The binder covers a mixed surface on a bacterial DUF2442 domain-containing protein: an acidic stretch of strand and loop, and beside it a nonpolar patch formed by short helices and the chain's two ends.

Target sequence: MPSLVAVSALPSYYLQVSYEDGTTGKVNLSHLVGQGVFSAWQDVSFFNQVKVGEFGELTWGQGIDLCPDALYLQLTGKSPEEVFPGSSLNSHA

Starting 85-residue minibinder: RRIVIRAWPVADGWYSLRFRDVDDPDSPAEYARLYAEPPDENGYIPFPFVLPGEPEVAIRARDLDDFVRALREEYPDFEFELVLR

This is the structural model for those sequences.
Amino acid sequence: MPSLVAVSALPSYYLQVSYEDGTTGKVNLSHLVGQGVFSAWQDVSFFNQVKVGEFGELTWGQGIDLCPDALYLQLTGKSPEEVFPGSSLNSHA
Amino acid sequence: RRIVIRAWPVADGWYSLRFRDVDDPDSPAEYARLYAEPPDENGYIPFPFVLPGEPEVAIRARDLDDFVRALREEYPDFEFELVLR
């Protein structure tokens, strides 16, 4: 599974994301604004502070984060079976 | 010794799992990135788990809470914290 290498905020609650395999794209997060912990994004300067966290996640701090693997599947249209190893991976490194 | 398990649901009932040893200051932010497939017909998931330097194992459990319960039983000297998003 490729790692997230870059993220930046765009207008209208879009994010530009880039992955180590060269995959790039824009993700629309406007539908989440004002919901639960994402009410903090109503402050656009806070939304603009998104970064790649220590765990490779998309993070705004304060416990607000998103899964990079979910965004990768959304951008590529791939299924988990195409990109994730199966549960039968007792395989060797 | 304390392991944090960060979990996010992803597409089609899969989970993305990331494991961190929070008491090792020299460890990377995560020591493992694993993926759990959706439940079988009987409602069980073969959750992957690994300790640093050990072979990966599968722990059959019904959900994430059951997975953590099973880990605590198998590894009583460890503390496990689940962070589900």
């Amino acid at each position: 599974m490729p790692s997230l290498v870059a993220v930046s905020a765009l207008p209208s609650y879009y994010l530009q994301v880039s992955y180590e395999d060269g995959t790039t794209g824009k993700v629309n997060l406007s539908h989440l604004v004002g919901q639960g912990v994402f009410s903090a994004w109503q402050d656009v300067s806070f939304f603009n502070q998104v970064k790649v966290g220590e765990f490779g996640e998309l993070t705004w701090g304060q416990g607000i984060d998103l899964c990079p693997d979910a965004l990768y599947l959304q951008l590529t249209g791939k299924s988990p079976e195409e990109v994730f190893p199966g549960s039968s991976l007792n395989s060797h490194a | 010794r304390r392991i944090v398990i960060r979990a996010w649901p992803v597409a089609d009932g899969w989970y993305s799992l990331r494991f961190r040893d929070v008491d090792d200051p020299d460890s990377p932010a995560e020591y493992a990135r694993l993926y759990a497939e959706p439940p079988d017909e009987n409602g069980y998931i073969p959750f992957p788990f690994v300790l640093p330097g050990e072979p990966e194992v599968a722990i059959r459990a019904r959900d994430l809470d059951d997975f953590v319960r099973a880990l605590r039983e198998e590894y009583p000297d460890f503390e496990f914290e689940l962070v589900l998003r």

Every structure and binding effect described here is a prediction from computation, with nothing measured.

The binder meets the target mainly through its first three strands. Its R6 and R85 form salt bridges with target D65, and its R18 with target D69. Binder W8 rests against target E57 and C67, and binder W14 against target P80, E81 and F84. This design is the first lead, and each round mutates the current lead.

## Round 1

Introducing R33->W and V83->I into the binder raises its predicted affinity. On strand 3, R33 hydrogen-bonds to target S3, whereas the tryptophan lies against target M1, D69 and F84 in a shifted pose. Binder residue 83 stays off the interface, so a large ring meeting nonpolar surface is the likelier explanation, though it is not tested alone. Both mutations carry forward.

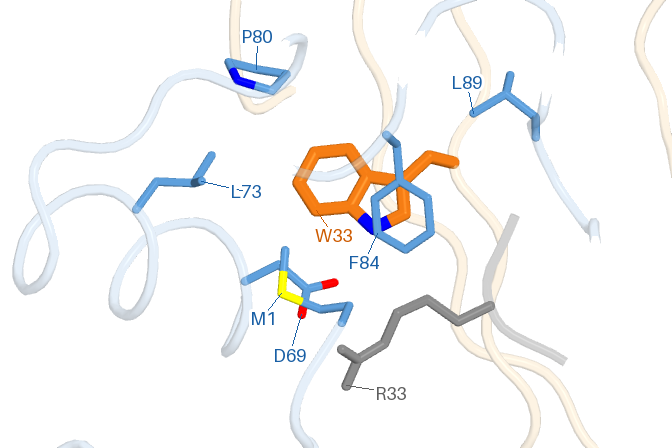
R33->W near target M1, D69 and F84, with the old side chain gray, the new one orange and target residues blue. In every panel, a dashed line is a polar contact in that particular model; the text follows the consensus of the predictions, so the two can differ.

## Round 2

If you make A11->T, V22->A, A32->E and L34->F, predicted binding goes down. Binder residue 11 still meets target P80 and F34 reaches target L89, but residue 22 loses its faint contact with target F55, and E32 finds no partner. The binder shifts, parting its S16 from target D69 and its Y31 from target M1, which may outweigh the added contact. The current lead stays.

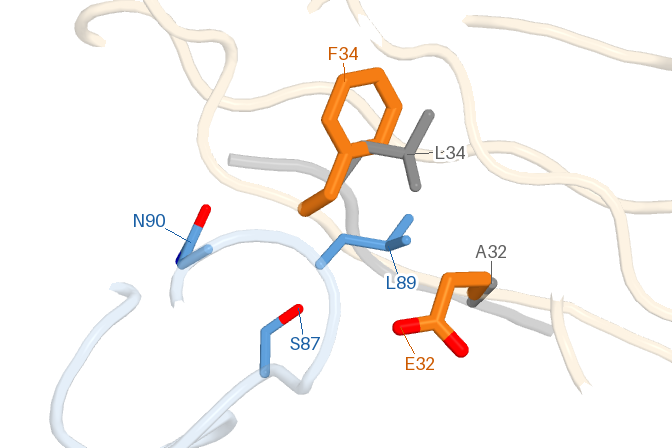
L34->F and A32->E, with target S87, L89 and N90.

## Round 3

With P28->E and L82->N applied, binding is expected to be reduced. Neither binder position touches the target steadily, before or after. Binder R20 loses its salt bridge to target E54 while R18 gains a hydrogen bond to the target's F55 backbone, so any effect seems indirect. The pair is dropped.

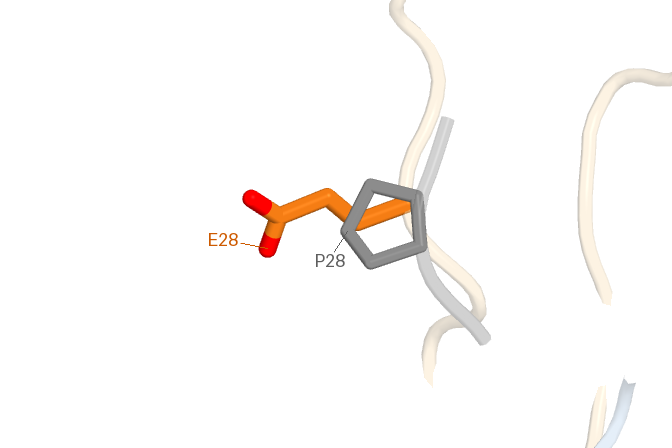
P28->E, with no target residue close enough to draw.

## Round 4

With F49->L and R85->F in place, modelled binding is weaker than for the current lead. Binder residue 49 is off the interface. At the binder's C-terminus, phenylalanine still touches target D65 but cannot replace arginine's salt bridge, and binder W8 also loses hold of D65. Leaving that carboxylate with fewer polar partners is a plausible cost. Neither mutation is kept.

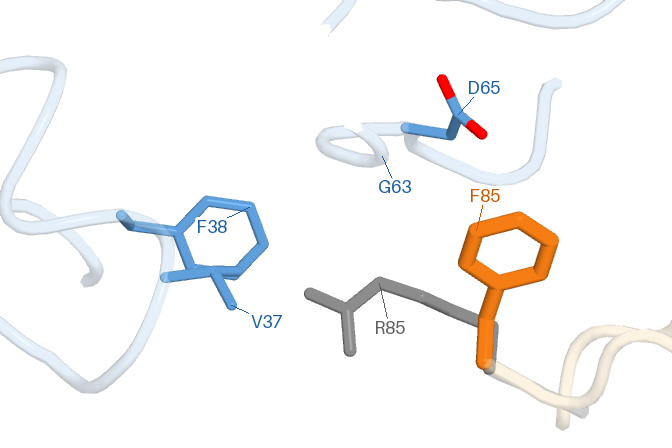
R85->F beside target G63 and D65.

## Round 5

The effect of W14->Y with R18->N is predicted to be strongly unfavorable for binding, and no reliable complex emerges. Both sit on strand 2, where W14 covers target P80, E81 and F84, and R18 touches target F55 and pairs with D69. A smaller ring and a short, neutral amide probably weaken both footholds. The lead is unchanged.

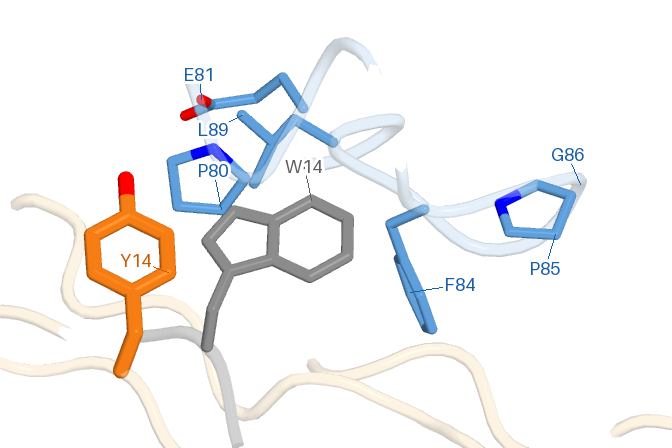
W14->Y, with target P80, E81 and F84.

## Round 6

Upon A32->P, F49->Y and V50->R, the complex is predicted to form less readily. None of these binder residues contacts the target steadily, but proline may distort strand 3. The pose moves: binder W33 and Y35 gain contacts, while binder V4, R6 and S16 lose theirs with target F55, E57 and D69, respectively. The set is discarded.

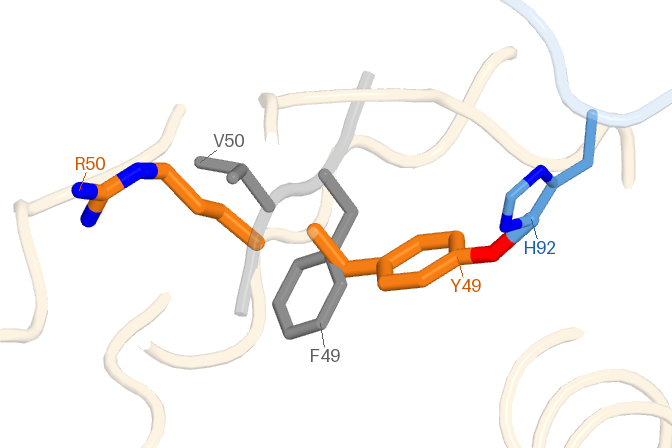
F49->Y and V50->R, with target H92.

## Round 7

Introducing R6->M, A11->K, P48->V and V50->T sharply lowers predicted affinity, leaving the binder's placement uncertain. In the current lead, A11 touches target P80, P48 grazes target N90 and V50 has no partner. R6, on strand 1, lies along target F55 and bridges E57 and D65, so losing its charge is a likely contributor. Nothing carries forward.

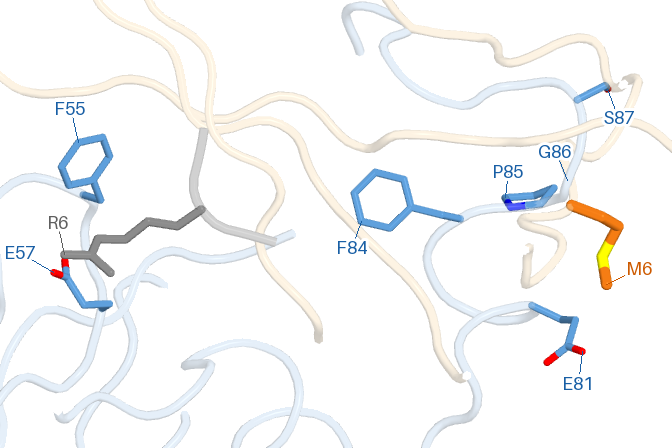
R6->M laid onto the lead's pose, with target F55 and E57.

## Round 8

If you make R6->M, A11->Q, A29->S and R85->E, computed binding goes down steeply, again without a dependable pose. Both binder arginines that pair with target D65 are gone, and glutamate would be expected to repel it. The alanines that touch target P80 and F55 also turn polar, so the causes cannot be separated. The current lead holds.

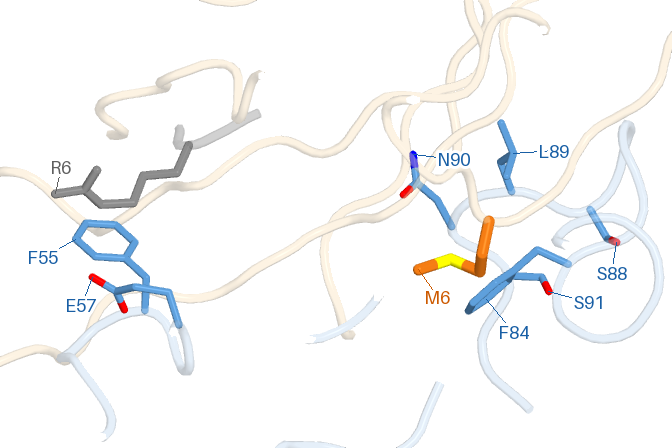
R6->M laid onto the lead's pose, near target F55 and E57.

## Round 9

With W8->F and V50->T applied, predicted binding is reduced. On strand 1, W8 spans target E57 and D65 through P68, and hydrogen-bonds to D65. Phenylalanine, smaller and without a ring NH, keeps E57, L66 and C67 but gives up D65 and P68 as the pose shifts. Binder residue 50 makes no steady contact, which points toward the lost tryptophan. Both mutations are dropped.

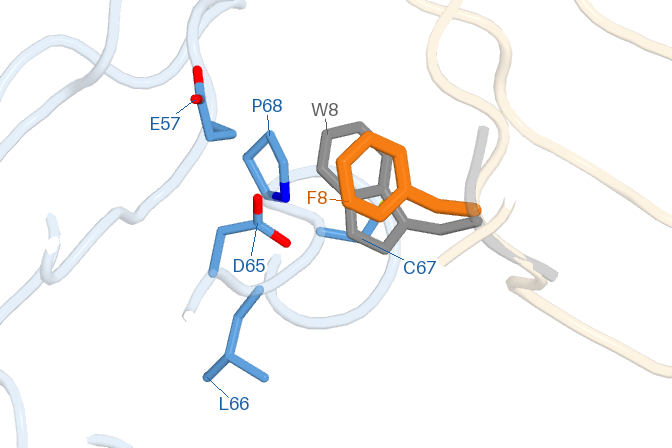
W8->F against target E57 and D65 through P68.

## Round 10

With R6->K, F49->M and A70->L in place, modelled binding is stronger than for the current lead. Lysine, also long and positive, preserves arginine's contact with target F55 and its salt bridges to E57 and D65. Binder residues 49 and 70 stay off the interface. The pose adjusts and binder R18 hydrogen-bonds to the target's F55 backbone, but the contacts do not clearly explain the gain. This becomes the current lead.

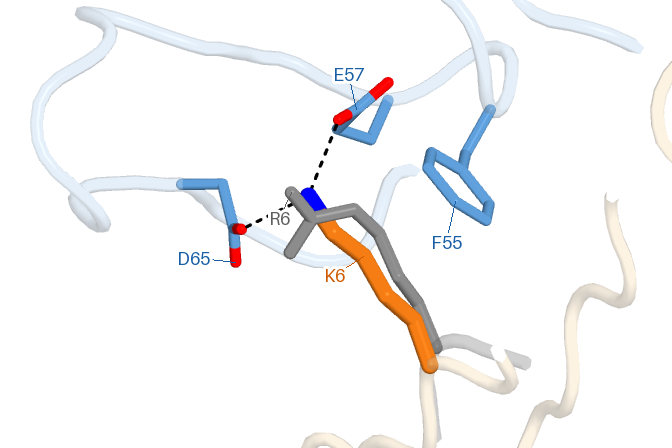
R6->K with target F55, E57 and D65.

## Round 11

The predicted effect of R20->I with E30->N is strongly unfavorable. On strand 2, R20 lies against target E54 and F55 and forms a salt bridge with E54; isoleucine does neither. N30 and other binder residues reach target F55 in a shifted pose, but binder K6 loses target F55 and E57. R20 may therefore help hold this edge in position. The lead stays.

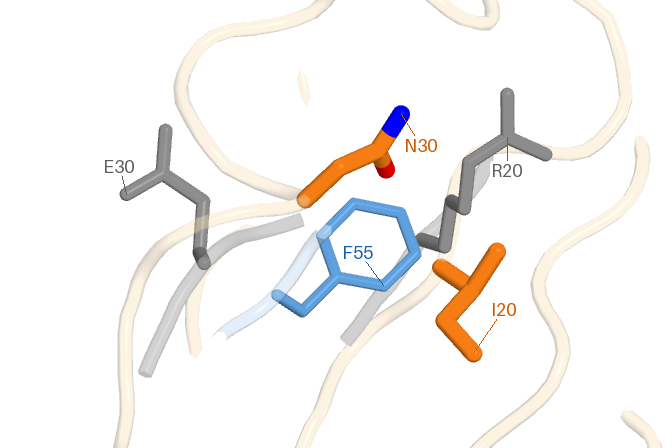
R20->I and E30->N near target F55.

## Round 12

Upon Y31->F and R85->H, the modelled complex forms much less readily. Without its hydroxyl, binder residue 31 no longer touches target M1. Histidine, shorter than arginine and mostly neutral, stays against target D65 but loses the salt bridge and a hydrogen bond to the target's G63 backbone. The pose shifts and, as in round 4, binder W8 releases D65, suggesting that R85 supports it. Neither is retained.

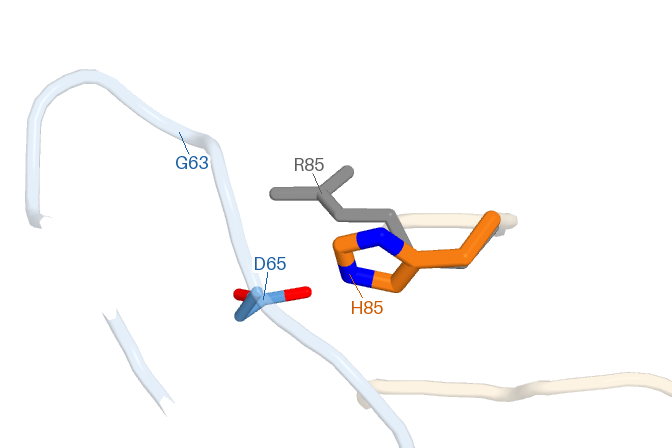
R85->H beside target G63 and D65.

## Round 13

Introducing K6->V, W14->L and R18->E greatly lowers predicted affinity, and no trustworthy pose is found. Valine cannot bridge target E57 and D65, leucine offers less surface to target P80 and F84, and glutamate puts a like charge where arginine pairs with target D69. Any of these could contribute. The current lead remains.

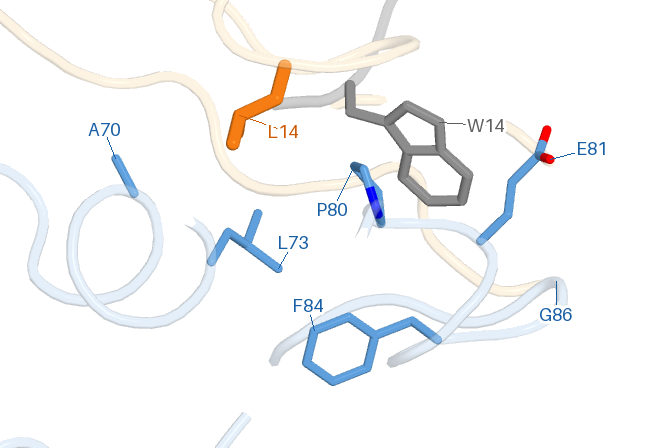
W14->L, with target P80, E81 and F84.

## Round 14

If you make R1->S, D26->N and P48->T, predicted binding goes up. Binder residues 1 and 26 sit in loops without steady target contact. On strand 4, P48 only brushes target S88, whereas threonine meets target L89. Binder W14 and Y35 also reach L89 in the shifted pose, so covering this leucine may help. All three carry forward.

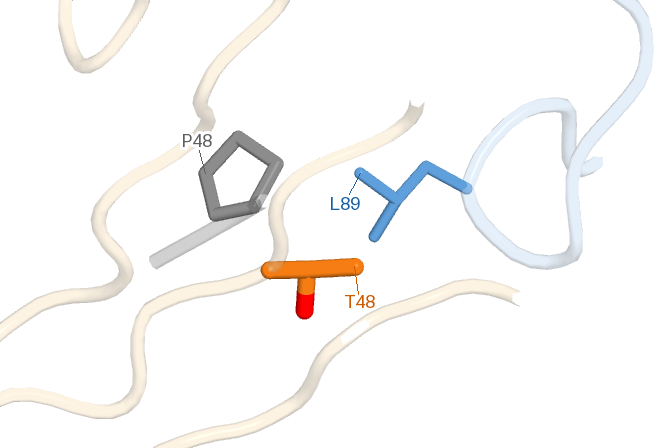
P48->T next to target L89.

## Round 15

With D12->P, P28->E and E81->V applied, binding is predicted to be greatly reduced, with no convincing complex. None of these binder positions steadily touches the target in the current lead, so contacts offer no explanation; an effect on the binder's fold is possible. The set is dropped.

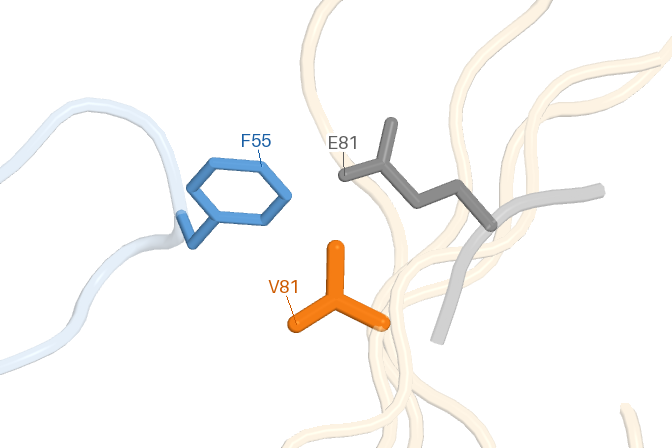
Binder E81->V laid onto the lead's pose, with target F55.

## Round 16

With K6->F, Y31->Q, E56->Y and R85->N in place, computed binding is weaker than for the current lead. F6 touches target F55 and D65 without salt bridges, and N85 scarcely reaches D65. Q31 trades target M1 for a hydrogen bond to S3, and Y56 trades hydrogen bonds with target S88 for contact with L89. The new contacts apparently do not repay the lost polar ones, and the lead stays.

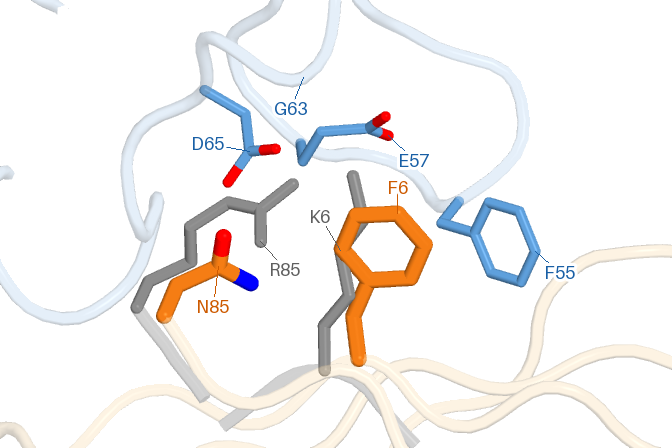
K6->F and R85->N, with target F55, E57, G63 and D65.

## Round 17

The predicted effect of P28->E, V50->A, Y75->F and F78->V is favorable. Of these binder positions, only 50 touches the target: valine meets F84, while alanine meets both F84 and P85. Binder W33 also gains target L73. The smaller side chain may allow a closer fit, though it is not isolated. P28->E appears in two weaker variants too, so it is evidently tolerated in some combinations. All four are kept.

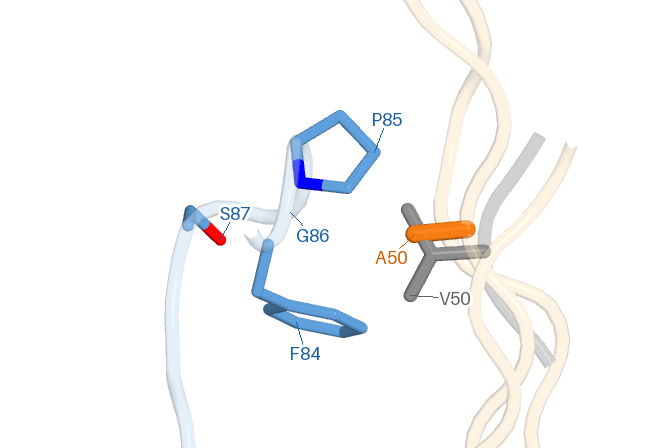
V50->A beside target F84 and P85.

## Round 18

Upon D12->P and E74->R, the complex is expected to form less readily. These binder residues, in a loop and the helix, make no steady target contact either way. Binder V10 gains target L73 and binder A50 loses target F84, which leaves the cause unclear. Both are dropped.

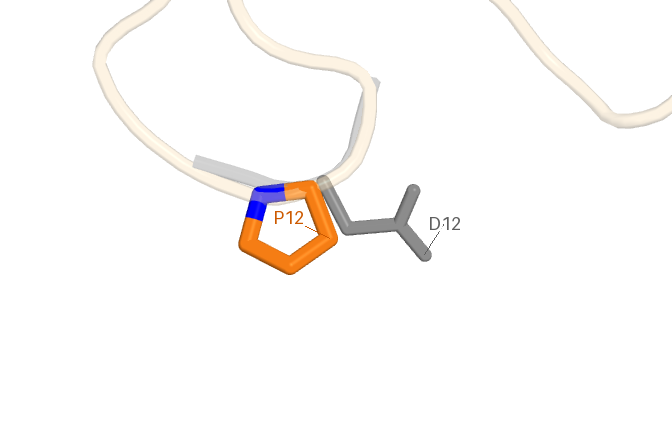
D12->P, with no target residue close enough to draw.

## What the predictions favor

The best design is the round 17 lead, combining the mutations of rounds 1, 10, 14 and 17. It has a confidently modelled interface and is predicted to bind far better than the start.

Final sequence: SRIVIKAWPVADGWYSLRFRDVDDPNSEAEYAWLYAEPPDENGYIPFTMALPGEPEVAIRARDLDDFVRLLREEFPDVEFELILR

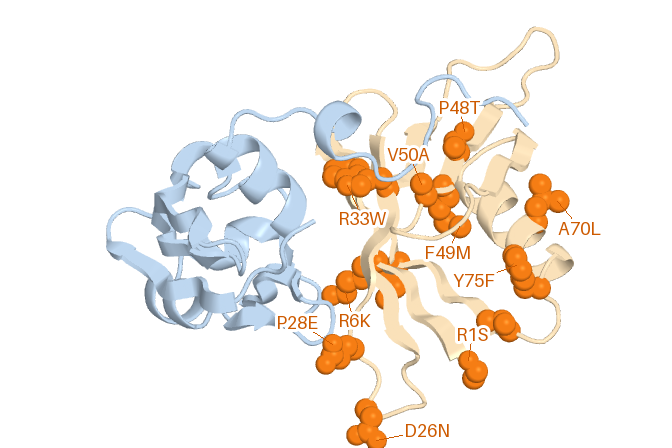
The final complex, target pale blue and binder pale orange, with side chains that differ from the start as orange spheres.

On the target's acidic side, the predictions favor long, positive binder side chains: lysine or arginine at 6 for E57 and D65, and arginine at 18 for D69, at 20 for E54 and at 85 for D65. They also favor tryptophan at binder position 8, which combines broad contact with a hydrogen bond to target D65.

On the nonpolar side, they favor binder tryptophans at 14 and 33, which together cover target M1, L73, P80, F84, P85 and L89. Around these, binder A50 fits against target F84 and P85, Y31 holds target M1, and E56 hydrogen-bonds to the target's S87 and S88 backbone.

Because mutations always come in groups, individual preferences are inferences. The predictions argue against neutralizing or reversing the four positive charges, shrinking W8 or W14, and placing proline at binder position 12 or 32, where every variant tried fares worse.